Tuning a minibinder against SinR

SinR is a transcriptional regulator from the Bacillaceae, best known for repressing biofilm genes in Bacillus subtilis. The site considered here is mostly helical, with aliphatic side chains in one region, aromatic rings in another, and an acidic loop linking the two.

Target sequence: MMIGENISRIRKQKHFTLSELAERANISKSYLSNIERDLNKNPSIHVIEKLAQVLQVDVMTILGNNREESVTEHEWIRFVQELKTMGIDKETLEDYRPVFEFIRWKNAKNE

The binder has 75 residues and meets the site with three helices. Its starting sequence: SMSIFEQFARVAEKLQKRSKSQQNKLLARVIRKRALEYAEKLKRGELTPEQEEERAGRLAAQLFRIIMAKEQNGE

This is the structural model for those sequences.
């Protein structure tokens, strides 16, 4: 799990000590240390949001899901190929349809 | 009827319930919260068409990556 590694890296980049970040996030130093060391396996979303606010980063940066803002054509083609081999059921596909239709629409718009 | 953001919030809810990964559950929960916030802004006329497309694109990519992660976890 990379949440603790991301928090530690960002904290150091922003020049916060462990004590300074814990104080501003209104959590104990030991609790923050446990998060950064991945000893707390499931920190609350409220704590993660507060840490992001103090560190002035998007929550998704802490969670590791903000590297690219759009789905690349390569990612989309791989997904379509996997649909053909995976046998994804129709109920699951219907539940996710709005995401797939939006991506298809946006990709077609850029051709 | 439903805005694209309300539709994405429903997808996020399904992913949150179905994911085995705690990180993906947290991601889905954050995405759902943002989608609902954007849905409210859209209803209040507080998003331009360009902002709507940009926000929707970002959420769609985030949801897509959670969906694609399922092949690694047997989702």
């Amino acid at each position: 799990m990379m949440i603790g590694e991301n928090i530690s890296r960002i904290r150091k980049q922003k020049h916060f000590t462990l004590s300074e970040l814990a104080e501003r996030a209104n959590i104990s130093k030991s609790y923050l240390s446990n998060i950064e060391r991945d000893l707390n396996k499931n920190p609350s979303i409220h704590v993660i949001e507060k840490l992001a606010q103090v560190l002035q980063v998007d929550v998704m940066t802490i969670l590791g899901n903000n590297r690219e803002e759009s789905v690349t054509e390569h990612e989309w083609i791989r997904f379509v190929q996997e649909l053909k081999t995976m046998g994804i059921d129709k109920e699951t596909l219907e539940d996710y349809r709005p995401v797939f239709e939006f991506i298809r629409w946006k990709n077609a718009k850029n051709e | 009827s439903m805005s694209i953001f309300e539709q994405f919030a429903r997808v996020a809810e399904k992913l949150q319930k179905r994911s085995k990964s705690q990180q993906n559950k947290l991601l889905a929960r954050v995405i759902r919260k943002r989608a609902l916030e954007y849905a409210e802004k859209l209803k209040r006329g507080e998003l331009t068409p360009e902002q709507e497309e940009e926000r929707a694109g970002r959420l769609a990519a985030q949801l897509f990556r959670i969906i694609m992660a399922k092949e690694q976890n047997g989702e």

All structures and outcomes here are computed predictions, with no experimental measurement behind them. Each variant is made from the running best, initially the starting design, and compared with it.

What does R65K, one positive side chain for another in the binder's third helix, do?

Result: The predicted effect is neutral. Arg65 forms a salt bridge with the target's Glu75 and hydrogen bonds to the backbone of Glu68 and Ser70. Lysine gives up those hydrogen bonds but pairs with both glutamates, apparently an even trade. Arg65 stays.

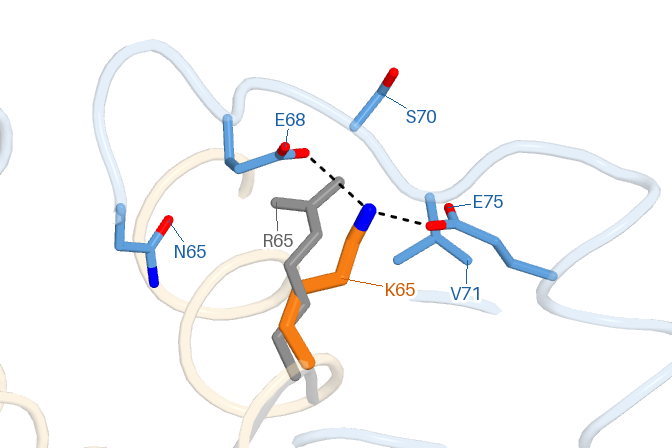
R65K, with the old side chain in gray, the new one in orange, and target residues including Glu68, Ser70 and Glu75 in blue. The close-ups each come from a single predicted structure, whose polar contacts are dashed; some don't hold up in repeat predictions, and the text doesn't count them.

How does F64K fare, one position earlier in the same helix?

Result: The predicted effect is negative. Phe64 nestles among the target's Val71, Glu75, Trp76, Phe79, Phe100 and Ile103, of which lysine reaches only Ile103. A flexible, charged chain is probably a poor substitute for a ring in such greasy surroundings.

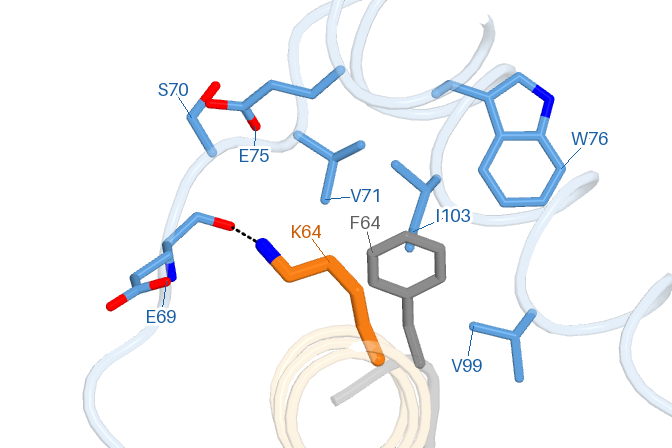
F64K, with target residues including Val71, Trp76 and Ile103.

What if R34L puts a hydrophobic residue in place of a charge on the second helix?

Result: The prediction is essentially unchanged, so Arg34 remains. Its salt bridge to the target's Asp58 gives way to leucine packing against Val59 and Met60, while contacts near the start of the helix rearrange. The new packing may offset the lost charge pair.

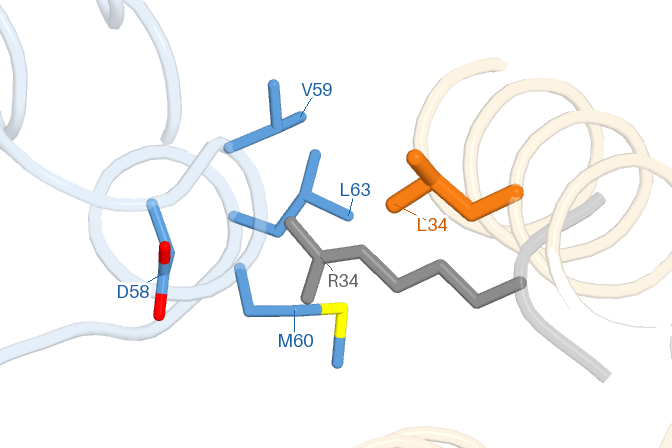
R34L beside target Asp58, Val59, Met60 and Leu63.

Over on the first helix, what comes of R18M?

Result: The predicted effect is strongly negative. Arg18 makes a salt bridge to the target's Asp95 and a hydrogen bond to Tyr96. Methionine has neither the charge nor the hydrogen bond donors, which may be the cause, but this variant cannot be placed reliably on the target, so its contacts are unknown.

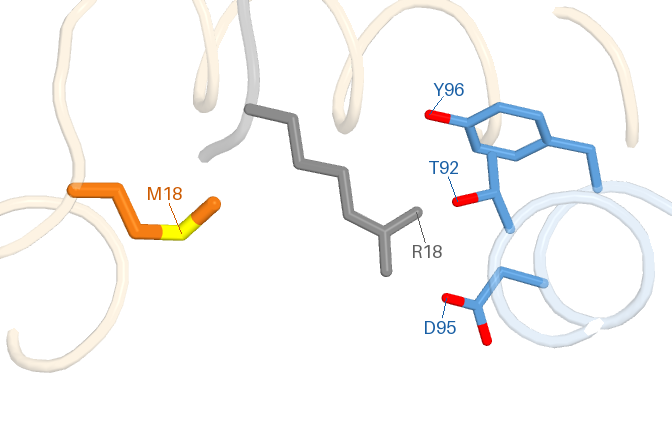
R18M laid onto the earlier design's pose, near target Thr92, Asp95 and Tyr96.

What happens when L27K+R65N alters the second and third helices together?

Result: The pair is neutral in the prediction and is not kept. Lys27 lies against the target's Met60 and Leu63 as leucine did, though it no longer reaches the target's Asn65. At binder position 65, asparagine loses arginine's polar links and finds no lasting partner. Both mutations could be harmless, or their effects could cancel.

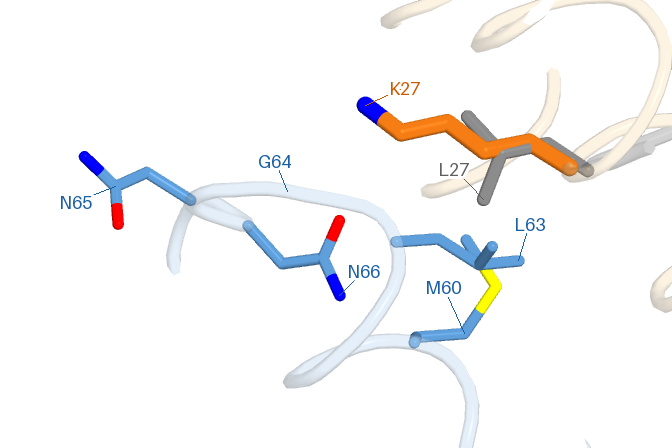
L27K, with target residues including Met60, Leu63 and Asn65.

How does the third helix respond to two acidic residues, F64E+K70E?

Result: The predicted effect is negative. Glu64 retains only the target's Ile103 from the cluster around the phenylalanine, and Glu70 loses the faint contact that Lys70 has with the target's Met86 and Ile88. The mutations are not separated, but the resemblance to F64K suggests that losing the ring contributes.

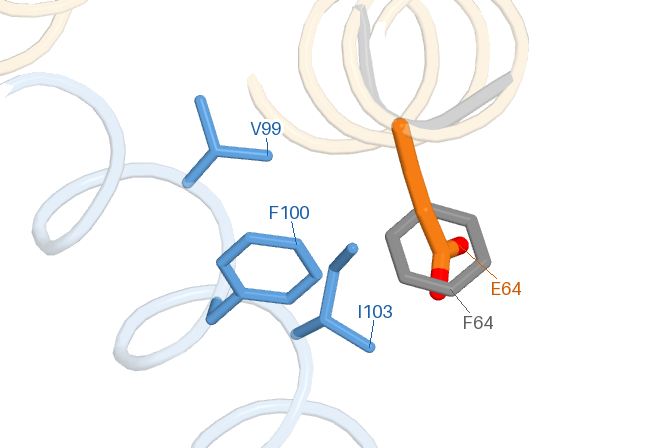
F64E near target Val99, Phe100 and Ile103, with the old binder laid onto the new pose.

Near the end of the third helix, what does Q72I do?

Result: The predicted effect is positive, and this variant becomes the running best. Gln72 has no consistent partner, whereas isoleucine rests against the target's Glu82. Next door, the binder's Glu71 gains packing with the target's Ile88 and a hydrogen bond to Tyr96. A hydrophobic side chain seems to help this end of the helix settle onto SinR.

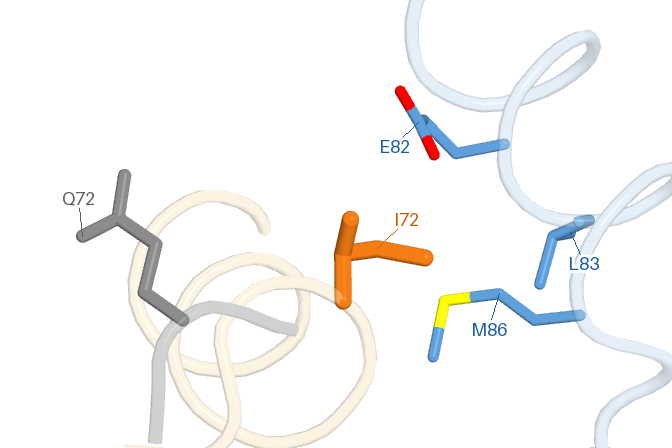
Q72I near target Glu82, Leu83 and Met86, with the old binder laid onto the new pose.

With Ile72 in place, what follows from A60W in the middle of that helix?

Result: A large negative effect is predicted. Ala60 sits against the target's Phe102. Tryptophan keeps that contact and adds Val71, Trp76 and Val99, but the binder's Glu53 loses the target's Trp105 and Lys109 to its neighbour Glu52. The bulky ring may force the helix out of its preferred fit, so extra contacts need not mean a better design.

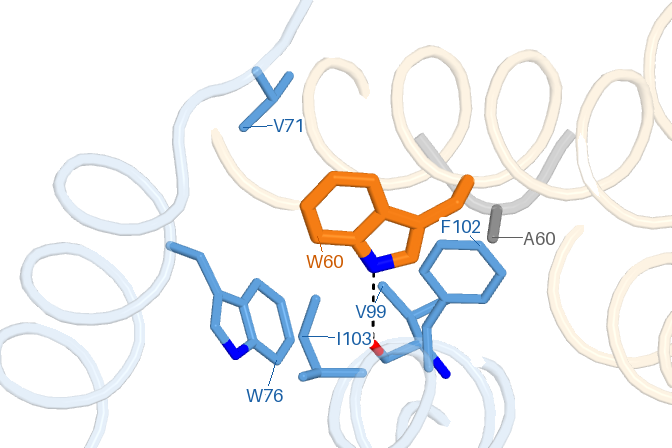
A60W among target Val71, Trp76, Val99, Phe102 and Ile103.

What about Q22N+Q23R, at the start of the second helix?

Result: There is no clear predicted change, and both glutamines stay. Asn22 still hydrogen bonds to the target's Asn42, exchanging a contact with Met1 for Pro43 and Ile45. Arg23 preserves the hydrogen bond to the backbone of the target's Leu63 and adds packing there and at Ile3. This edge appears to accept different polar arrangements.

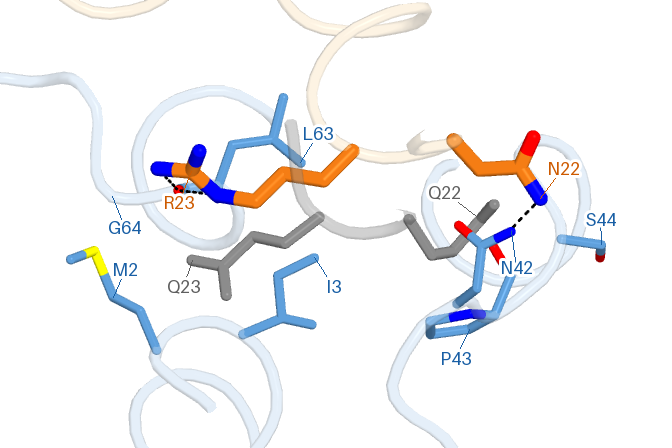
Q22N+Q23R, with target residues including Ile3, Asn42, Pro43 and Leu63.

Back on the third helix, how does A56F fare?

Result: The predicted effect is strongly negative. Ala56 touches the target's Phe102, but phenylalanine ends up against Tyr96, Val99 and Phe100 as the binder shifts position. The first helix also loses contacts with the target's Pro98 and Val99. The original arrangement probably has no room for a ring here.

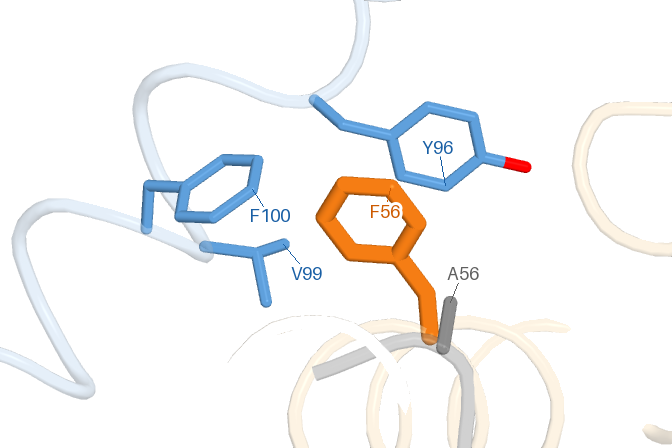
A56F near target Tyr96, Val99 and Phe100, with the old binder laid onto the new pose.

What does L27K do as a single mutation?

Result: Its predicted effect is positive, and Lys27 joins Ile72 in the running best. Lysine's hydrocarbon stem maintains leucine's packing with the target's Met60 and Leu63, and the residue adds a hydrogen bond to the backbone of Gly64. That mixed character may suit the place where a target helix runs into a loop. R65N could have masked the benefit earlier, although that variant also lacked Ile72.

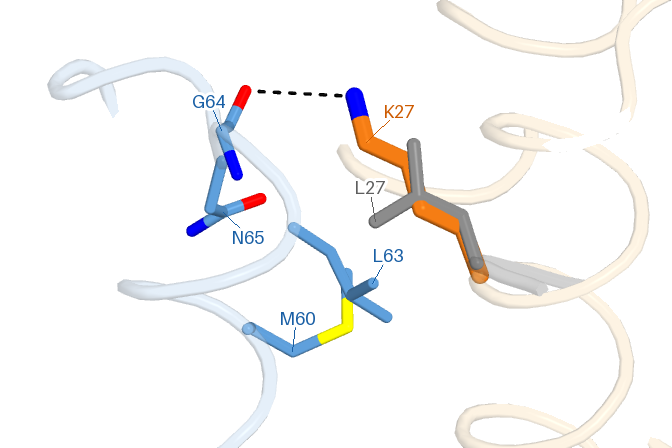
L27K beside target Met60, Leu63, Gly64 and Asn65.

What happens with K27N+R34N, which places two asparagines on the second helix?

Result: The predicted effect is negative, and large. Asn27 only grazes the target's Leu63, while Asn34 loses the Asp58 salt bridge and hardly reaches Met60. The binder's Gln22 and Gln23 lose their hydrogen bonds to the target too. Asparagine may be too short and polar for these positions, though neither mutation can be blamed alone.

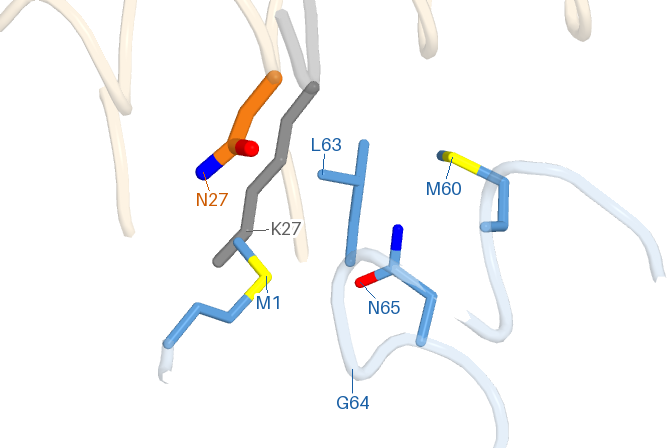
K27N, with target residues including Met60, Leu63 and Gly64.

Between those two positions, what is the effect of I31A?

Result: It is negative in the prediction. Ile31 leans on the target's Met60, which alanine's methyl group scarcely reaches. With no other contacts changing, the lost hydrophobic packing is the likely reason.

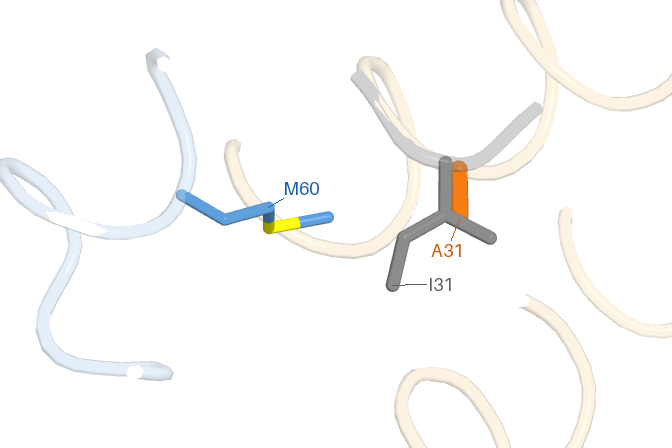
I31A next to target Met60.

How does R29Q+M68K fare, removing a charge from the second helix and adding one to the third?

Result: A positive effect is predicted, and both mutations enter the running best. Gln29 lies against the target's Ile45 just as arginine did, and Lys68 takes over methionine's contact with Phe79. These unchanged partners do not explain the gain, and neither mutation can be credited separately.

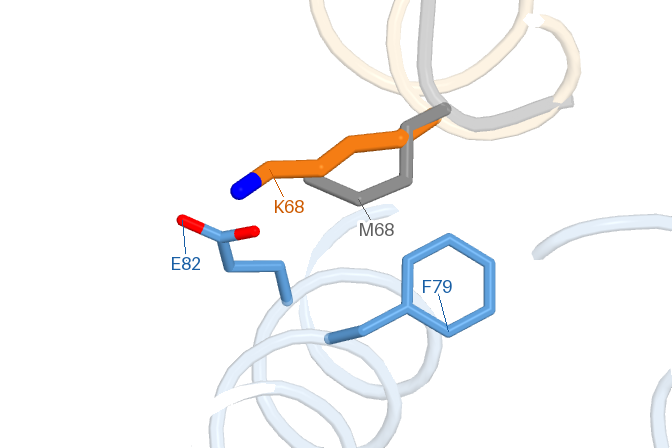
M68K beside target Phe79 and Glu82.

What does L26I, a swap between isomers on the second helix, do?

Result: The predicted effect is negative. Leu26 spans the target's Ile45 and Leu63, whereas isoleucine holds only Leu63. Isoleucine branches closer to the backbone, so shape seems to matter here even when size and hydrophobicity are matched.

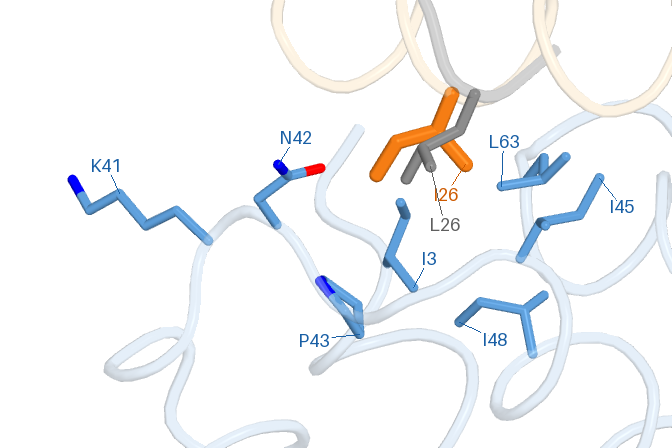
L26I, with target residues including Ile45, Ile48 and Leu63.

What if E53Q removes a negative charge early in the third helix?

Result: The predicted outcome is about level, and Glu53 is retained. Glutamate forms salt bridges with the target's Lys106 and Lys109 and rests on Trp105. Glutamine keeps the Trp105 contact and hydrogen bonds to Lys109, suggesting that the charge itself is dispensable.

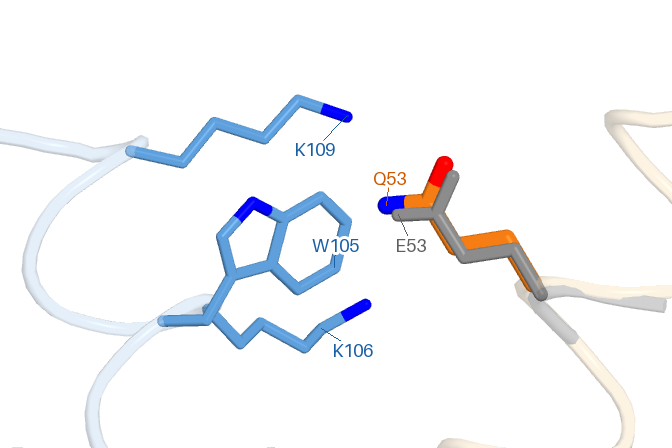
E53Q beside target Trp105, Lys106 and Lys109.

How does the middle of the second helix respond to V30E?

Result: The predicted effect is negative, so Val30 stays. Valine fits against the target's Ile45, Val59 and Met60. Glutamate loses Ile45 and brings its charge close to the target's Glu49, so poorer packing and repulsion probably both contribute.

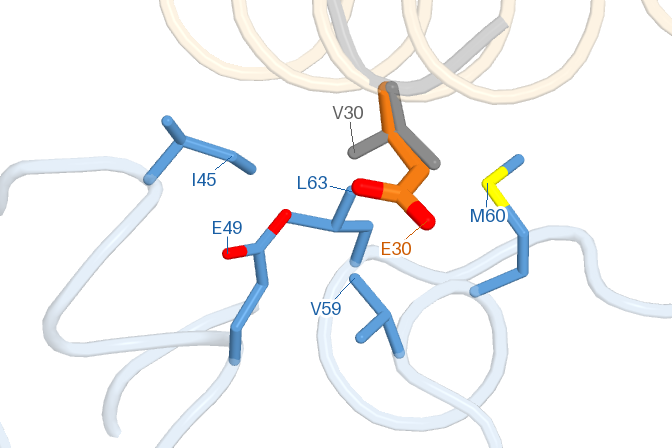
V30E, with target residues including Ile45, Glu49, Val59 and Met60.

The best design overall carries L27K+R29Q+M68K+Q72I. It is predicted to be far better than the start, and its interface is modelled with confidence.

Final sequence: SMSIFEQFARVAEKLQKRSKSQQNKLKAQVIRKRALEYAEKLKRGELTPEQEEERAGRLAAQLFRIIKAKEINGE

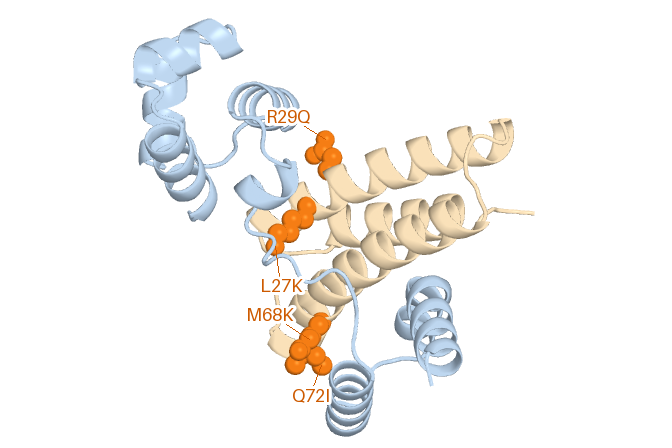
The final complex, with SinR in pale blue, the binder in pale orange, and the side chains that differ from the start as orange spheres.

Taken together, the predictions favor a binder that fits both hydrophobic regions of SinR closely. On the third helix, that means an aromatic Phe64 against the target's Val71, Trp76, Phe79 and Ile103, and a hydrophobic Ile72 extending the interface to Phe79, Glu82 and Leu83. Binder positions 56 and 60 are best left small, as alanines facing the target's Phe102.

On the second helix, they favor Leu26, Val30 and Ile31 for the patch around the target's Ile45, Met60 and Leu63, with a long, polar-tipped lysine at binder position 27. On the first helix, they favor Arg18 opposite the target's Asp95. The binder's Gln29 and Lys68 are favored as a pair, for unclear reasons. There is more freedom at positions 22, 23, 34, 53 and 65, where substitutes that make contacts of their own do about as well.

The changes to avoid, according to the predictions, are large rings at binder positions 56 and 60, a charge in place of Phe64, an acid at 30, the loss of Arg18, and asparagines at 27 and 34 together. Even trimming Ile31 or moving the branch of Leu26 carries a predicted cost.